User: How does this nanobody sit on its target, a CBS domain protein from Nocardioides?

Target: MSPSEVLASELMSWPVVTVDHSCTLQEAIEVLGAEEVGALVVTRHGRPAGVLSERDVVAHLARAADPTHVTAGEAMTDEVVTAPETITLRDAARLLATADVRHLPLTRGDEIVGMLSCRDVVDVLADVRRTGSA

Starting binder: QVQLVETGGGLVQAGGSLRLSCAASGNIFSLKLMGWFRQAPGKQRELVAAISSEGNTNYADSVKGRFTISRDNTKGSVYLQMNSLKPEDTAVYYCAAATGPKLLSRGTYWGRGTQVTVSS

Predicted structure:
Amino acid sequence: MSPSEVLASELMSWPVVTVDHSCTLQEAIEVLGAEEVGALVVTRHGRPAGVLSERDVVAHLARAADPTHVTAGEAMTDEVVTAPETITLRDAARLLATADVRHLPLTRGDEIVGMLSCRDVVDVLADVRRTGSA
Amino acid sequence: QVQLVETGGGLVQAGGSLRLSCAASGNIFSLKLMGWFRQAPGKQRELVAAISSEGNTNYADSVKGRFTISRDNTKGSVYLQMNSLKPEDTAVYYCAAATGPKLLSRGTYWGRGTQVTVSS
């Protein structure tokens, strides 16, 4: 099986890390660091509302935003492109590129079960032996 | 550092059951994810089931409803209960563990594997 046929769910970061939309950007930054993830799922009323990535954080701080007064809900990307967890790495890579996003939440029914990043795609291509040999 | 040792493999008739065990030693409290991969002759290794330290699970579609993964964080052990076994489940089963949120990465710890053979 070529690396591009590997399922994204084998490579994803999981379980997803969430923060409430009213959480401050500063608190969200601390969660990103503590959990060693590049993106968070932002919730509103307990349901997914958007994604807050390191890129989103940098964009807000570059505009001199005060991270103690900006909320995760204000800083997040709210038009979230997702894919089912059964998506192949090839199709996930195409989706990341065509949607111009760096993180792709993966779903099982209505639940977000993991996060795939562009870095995950690159890591597989750089180290084919991990996916093809035991 | 972590070392993994699998047990419980063997020969079983189709429709039968087996329970695989994997014992981790070393820095076991740092393990966020543990799970099982399998590799049949001439095929690539594939994920079978995985479980987080918090109890979240992930199963391959081909084993859903037949296999159950469980974990004992205190012992650093992970288990795979395999029911309704089929000849296509025949493979070497490898225990895997990771300290980060990705089970399959450069830092993944691997066991040596245990053979499971399902006869028709």
């Amino acid at each position: 099986m070529s690396p591009s046929e590997v399922l994204a769910s084998e490579l994803m970061s999981w379980p997803v890390v969430t923060v409430d939309h009213s959480c401050t950007l500063q608190e969200a930054i601390e969660v990103l660091g503590a959990e060693e993830v590049g993106a968070l799922v932002v919730t509103r009323h307990g349901r997914p509302a958007g994604v807050l990535s390191e890129r989103d954080v940098v964009a807000h701080l570059a505009r001199a935003a005060d991270p103690t007064h900006v909320t995760a809900g204000e800083a997040m990307t709210d038009e979230v492109v997702t894919a089912p967890e059964t998506i192949t790495l090839r199709d996930a890579a195409r989706l990341l590129a065509t949607a111009d996003v760096r993180h792709l939440p993966l779903t099982r029914g209505d639940e977000i079960v993991g996060m795939l990043s562009c870095r995950d795609v690159v890591d597989v291509l750089a180290d084919v032996r991990r996916t093809g040999s035991a | 550092q972590v070392q993994l040792v699998e047990t419980g493999g063997g020969l079983v008739q189709a429709g039968g059951s087996l329970r695989l065990s994997c014992a981790a030693s070393g820095n076991i409290f740092s393990l966020k994810l543990m799970g099982w991969f399998r590799q049949a002759p001439g095929k690539q290794r594939e994920l079978v089931a995985a479980i987080s330290s918090e109890g979240n699970t992930n199963y391959a579609d081909s084993v859903k409803g037949r296999f159950t993964i469980s974990r004992d964080n205190t012992k650093g052990s992970v288990y795979l209960q395999m029911n309704s076994l089929k000849p296509e489940d025949t493979a070497v089963y490898y225990c895997a563990a990771a300290t980060g949120p990705k089970l399959l990465s450069r830092g993944t710890y691997w066991g040596r594997g245990t053979q499971v053979t399902v006869s028709s």

Reply: With each chain numbered sequentially, binder L33 in CDR1 and A50, N56 and N58 in CDR2 surround target W14, while binder S52 and N56 touch target P15. In CDR3, P101 pairs backbones with target W14, K102 forms a salt bridge with target D120, and L104 rests on target L11. All structures and binding effects here come from a computational assessment of the interface, not from measurement.

User: With that design as the template, how does binding shift with K102L+L104D?

Reply: It is predicted to shift sharply downward, with no reliable placement on the target. Leucine cannot keep the salt bridge to target D120, and aspartate puts a charge where leucine meets target L11. This step cannot separate the two.

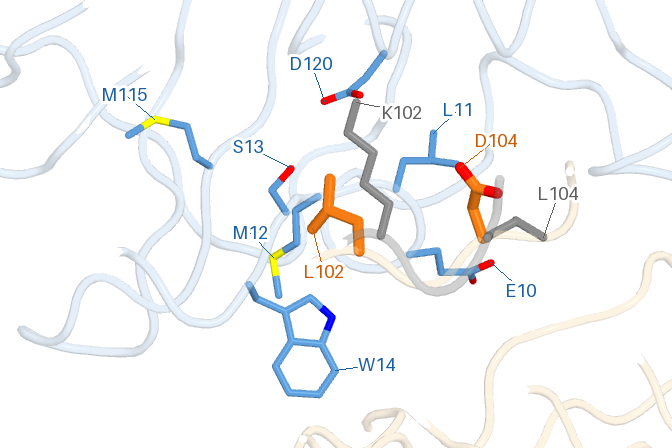
K102L+L104D overlaid on the template's pose near target L11, S13 and D120, with old side chains gray, new ones orange and target residues blue. Here and below, any dashes link polar atoms that lie close in one sampled model; a bond that most other predictions lack is treated as absent in the text.

User: Does the binder attach better after N56Q?

Reply: Yes, it is predicted to attach better. Glutamine keeps the contacts with target W14 and P15 and adds a hydrogen bond to the backbone of target V113, probably through its longer reach. Binder S52 also gains contact with target W14. This becomes the template.

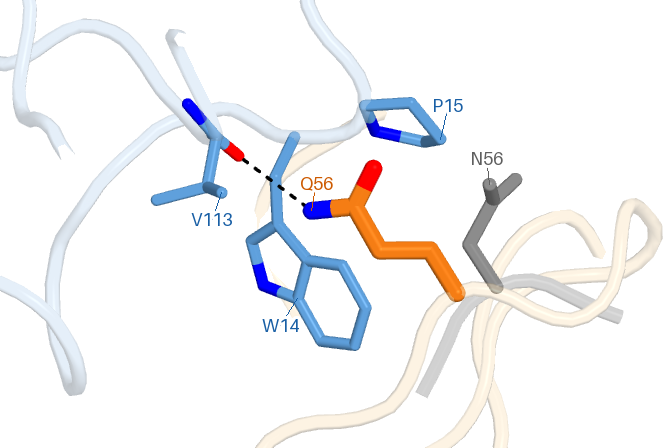
N56Q beside target W14, P15 and V113.

User: What is the expected effect of N58R?

Reply: It is expected to diminish binding, so N58 stays. Arginine keeps the template's hydrogen bond to the backbone of target S9 and adds contacts, but brings positive charge near target R108. Binder Q56 also loses its hold on target W14 and V113. Either cost may outweigh the gains.

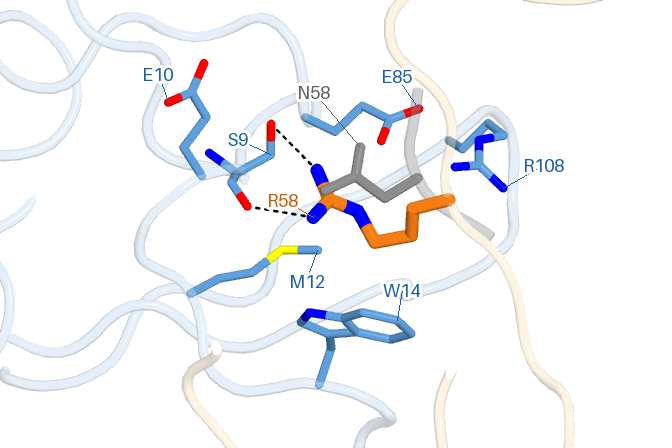
N58R beside target S9, M12, W14 and R108.

User: Assume L33M+S52E is introduced. Is binding predicted to drop?

Reply: Yes, it is predicted to drop steeply, and the template stands. Binder L33 and S52 both lie against target W14, where longer side chains, one charged, may not fit. No dependable pose emerges to confirm this.

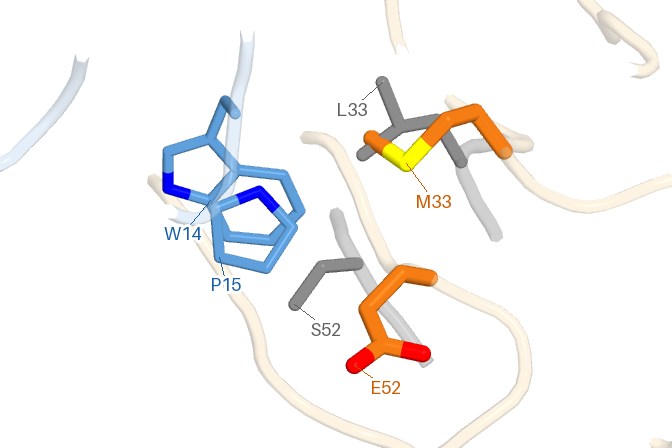
L33M+S52E beside target W14 and P15.

User: What outcome do you anticipate from K32R+N58T?

Reply: A predicted decline, so neither is kept. In CDR1, arginine preserves lysine's salt bridge to target E35 and adds a hydrogen bond to its backbone. Threonine still touches target W14 but loses the bond to target S9. That loss may matter, though neither substitution is tested alone.

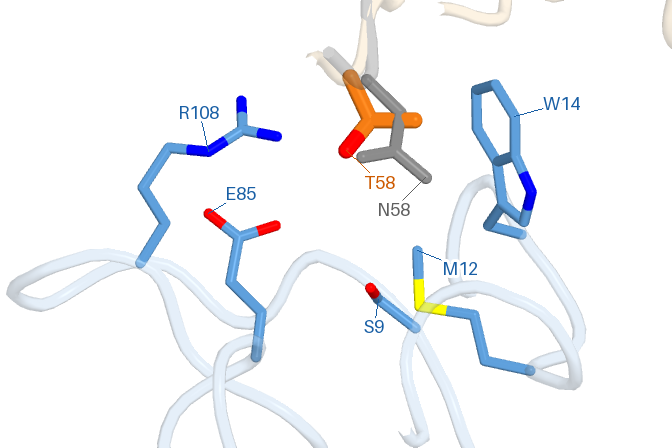
N58T beside target S9, W14 and R108.

User: True or false: G100R+P101R costs the binder some binding.

Reply: False; it is predicted to gain binding, and both CDR3 substitutions enter the template. Binder R101 keeps proline's backbone pairing with target W14, lies along target S13, W14 and V17, hydrogen-bonds to the backbone of target P15 and forms a salt bridge with target E35. Binder K102 gains a bond to the backbone of target L11, while binder N58 loses its bond to target S9. Binder R100 finds no lasting partner, so R101 looks the likelier contributor, although this step does not isolate it.

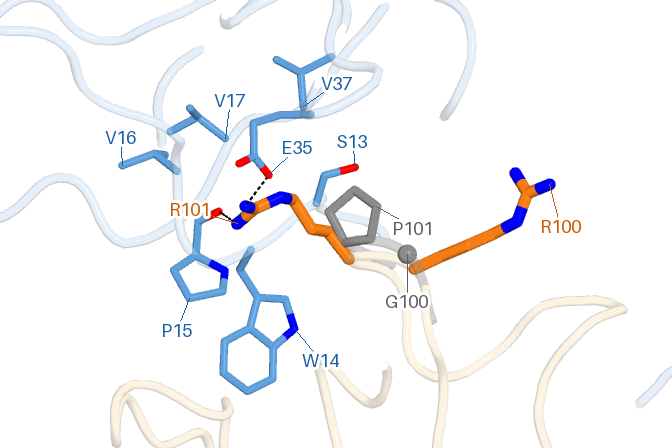
G100R+P101R beside target S13, W14, P15, V17 and E35.

User: How does binding shift, if at all, with Q56M?

Reply: It shifts downward in the prediction, so Q56 stays. Methionine touches target W14, P15 and V113 but cannot donate glutamine's hydrogen bond to the V113 backbone. Nonpolar contact apparently does not replace it.

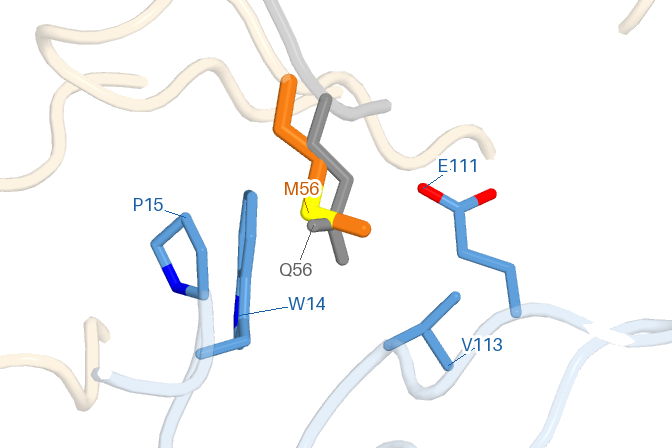
Q56M beside target W14, P15 and V113.

User: After L33D+L104Y, does the binder attach better?

Reply: No, it is predicted to attach far less well, without a credible pose, and neither is kept. Binder L104 has no stable contact in this template, whereas L33 leans on target W14. A carboxylate against that aromatic ring is the likelier problem.

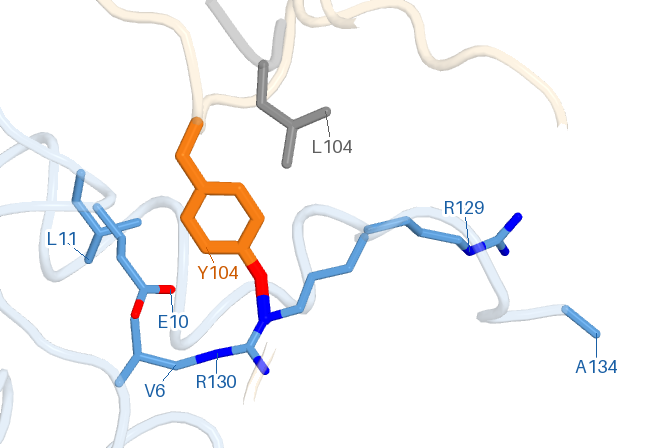
L104Y with target E10, L11 and R130.

User: What effect is expected from A50I+Q56S?

Reply: It is expected to diminish binding greatly, leaving the template unchanged. Both positions still touch target W14, but serine no longer reaches target P15 or V113. The binder moves, losing hydrogen bonds from its T57 to target R108 and from its K102 to target L11. Isoleucine's bulk and serine's shortness could both contribute.

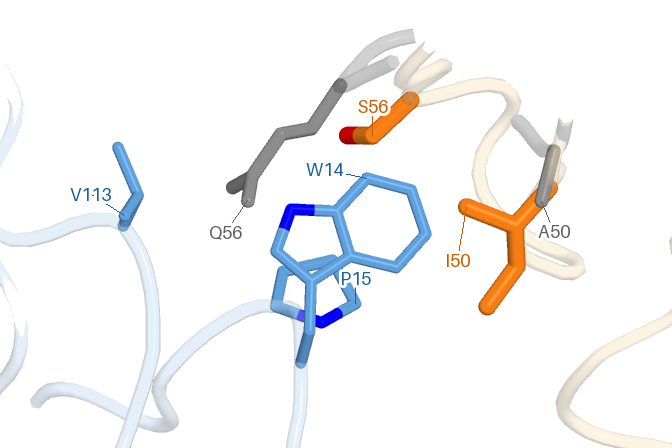
A50I+Q56S beside target W14, P15 and V113.

User: Suppose the step is S52L+T57N. Is binding predicted to drop?

Reply: Yes, a large drop is predicted, with no trustworthy pose, so both are discarded. Binder T57 bonds to target R108 through its backbone, which asparagine could also do. I therefore suspect that leucine crowds the space serine occupies against target W14 and P15.

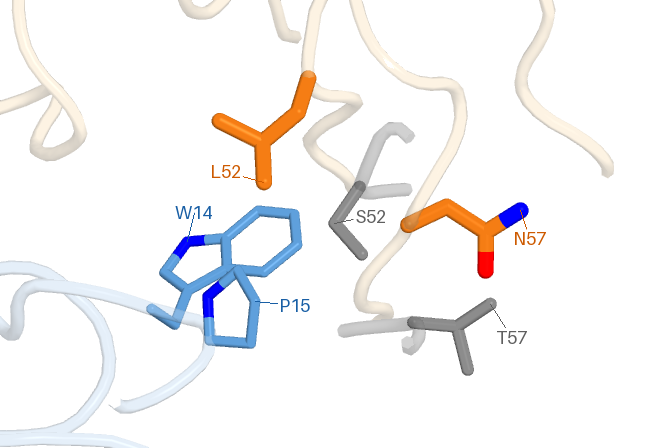
S52L+T57N with target W14 and P15.

User: What do you anticipate for R101G?

Reply: A large predicted decline, so R101 stays. Glycine retains the backbone pairing with target W14 but loses every other contact, including the salt bridge to target E35. Since binder R100 is still present, this isolates the importance of the side chain at 101.

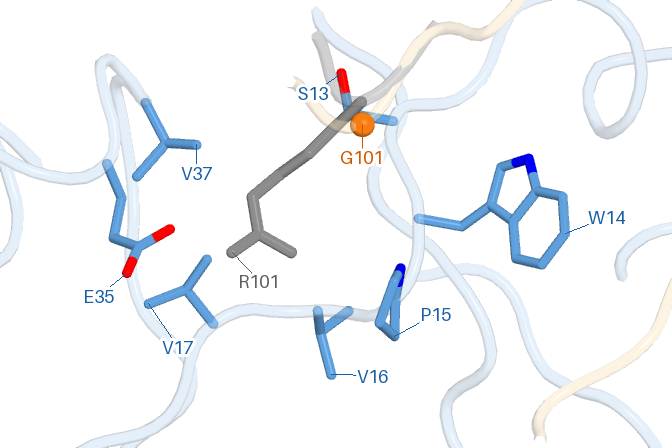
R101G beside target W14, V17 and E35.

User: True or false: L104D alone costs some binding.

Reply: False; predicted binding is retained, and the template stays as it is. Leucine has no persistent contact here, and aspartate only grazes target S133. This points toward K102L as the trouble in the first step, although that template differs.

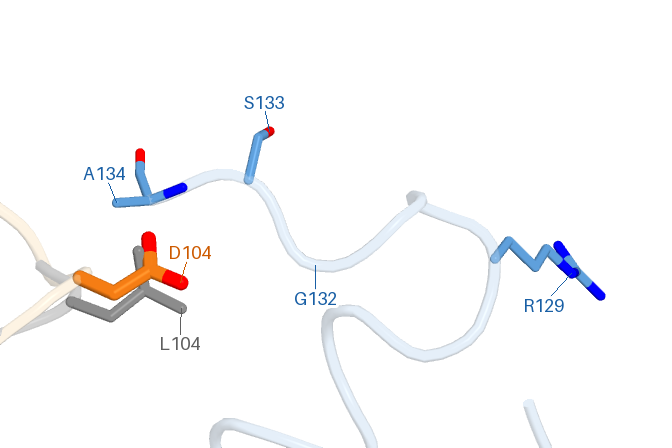
L104D near target R129 and S133.

User: How does binding shift with L104F?

Reply: It is predicted to stay about level, so L104 remains. Like aspartate, phenylalanine merely brushes target S133. Similar outcomes from such different side chains suggest that this position contributes little.

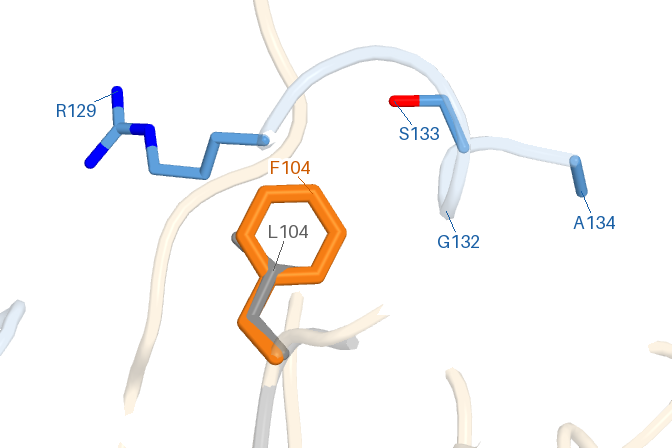
L104F near target S133 and A134.

User: Does R101N make the binder attach better?

Reply: No, it is modelled as attaching far less well and is not kept. Asparagine preserves the hydrogen bonds to the backbones of target W14 and P15 but loses target S13, V17 and E35. Arginine's length and charge appear to matter beyond those bonds.

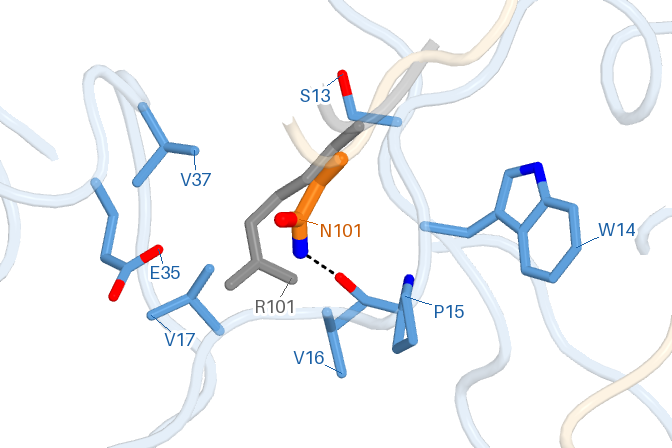
R101N beside target W14, P15 and E35.

User: What is the expected effect of T57Q+K102H?

Reply: Essentially none is expected, and the template is unchanged. Binder Q57 keeps the backbone bond to target R108. Histidine loses lysine's bond to target L11, but still touches target S13 and replaces the salt bridge to target D120 with a hydrogen bond. A polar partner for that aspartate may be enough.

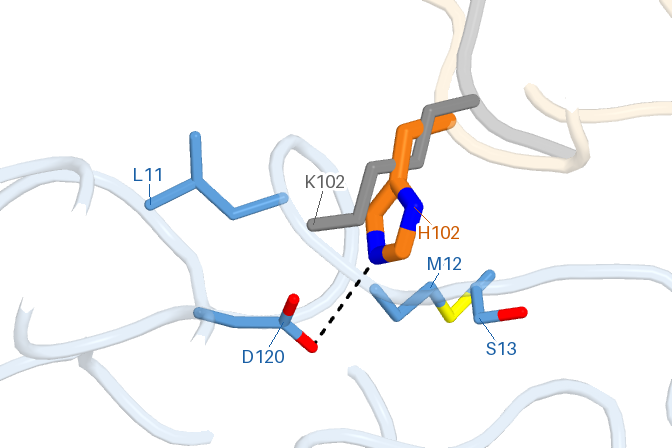
K102H beside target L11, S13 and D120.

User: Assume Q56L is introduced. Is a drop predicted?

Reply: Yes, binding is predicted to drop, so Q56 remains. Leucine rests on target W14 and P15 but, like methionine, lacks the hydrogen bond to target V113, which strengthens the case for glutamine's amide. Binder K102 also loses its bond to target L11.

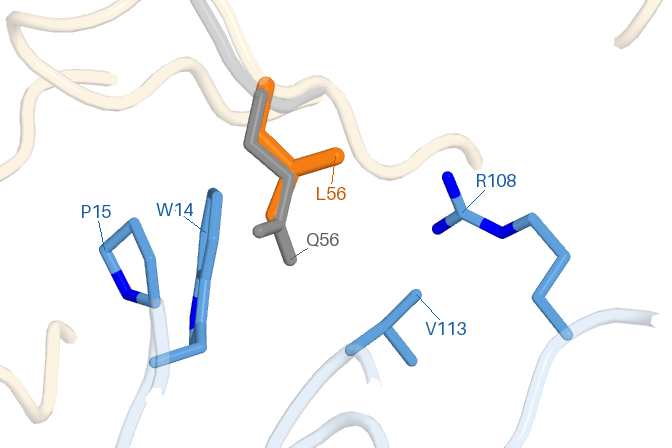
Q56L beside target W14, P15 and V113.

User: What outcome do you anticipate with L33R+L104V?

Reply: A steep predicted decline, with no convincing placement, so neither is adopted. Because binder position 104 tolerates other substitutions, the likelier cause is replacing the leucine against target W14 with a long, charged side chain.

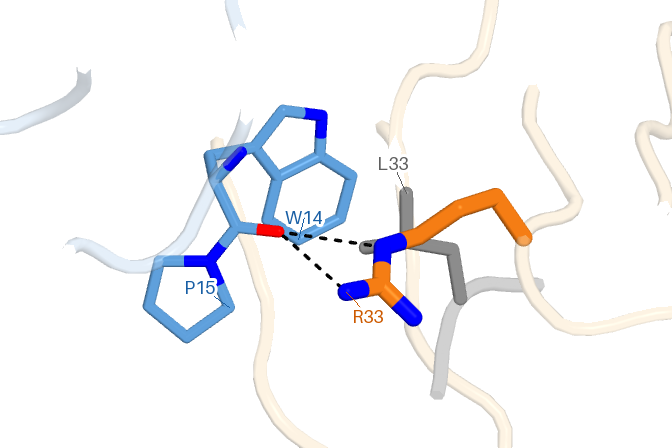
L33R beside target W14 and P15.

User: True or false: R101E costs the binder some binding.

Reply: True; the predicted loss is large, no reliable pose remains, and R101 stays. Glutamate puts a negative charge where arginine pairs with target E35, plausibly turning attraction into repulsion.

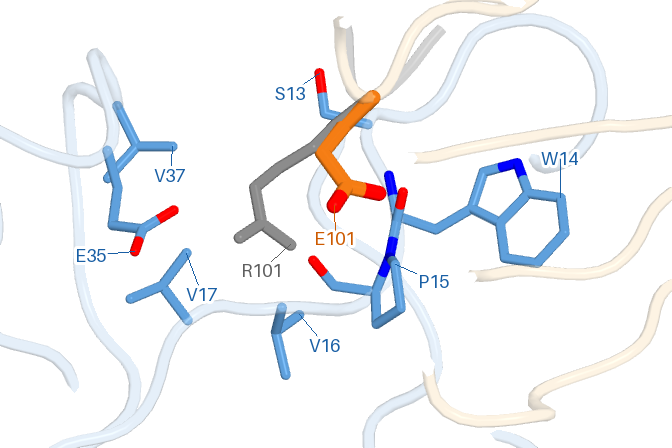
R101E overlaid on the template's pose near target W14, V17 and E35.

User: Which design comes out best, and what does this target want?

Reply: The best carries N56Q+G100R+P101R and is predicted to bind far better than the starting design, with a confidently modelled interface.

Final binder: QVQLVETGGGLVQAGGSLRLSCAASGNIFSLKLMGWFRQAPGKQRELVAAISSEGQTNYADSVKGRFTISRDNTKGSVYLQMNSLKPEDTAVYYCAAATRRKLLSRGTYWGRGTQVTVSS

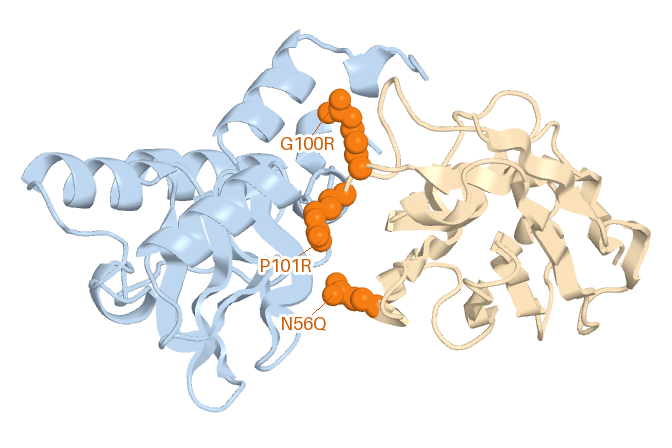
The whole final complex, with the target pale blue, the binder pale orange and the N56Q+G100R+P101R side chains as orange spheres.

The predictions favor a close fit around target W14, supported by polar contacts on either side. The clearest preferences in the binder are arginine at 101, reaching target E35, and glutamine at 56, bonding to the backbone of target V113. Asparagine is favored at binder 58, where it touches target W14 and, in the final design, hydrogen-bonds to target R108. Binder 102 seems to need a polar partner for target D120, while binder 104 is permissive and the value of R100 is unresolved.

The predictions disfavor short or acidic side chains at binder 101, nonpolar ones at 56 and arginine at 58. On the evidence of paired substitutions only, they also favor keeping binder L33 and the small A50 and S52, and avoiding added bulk or charge where these meet target W14.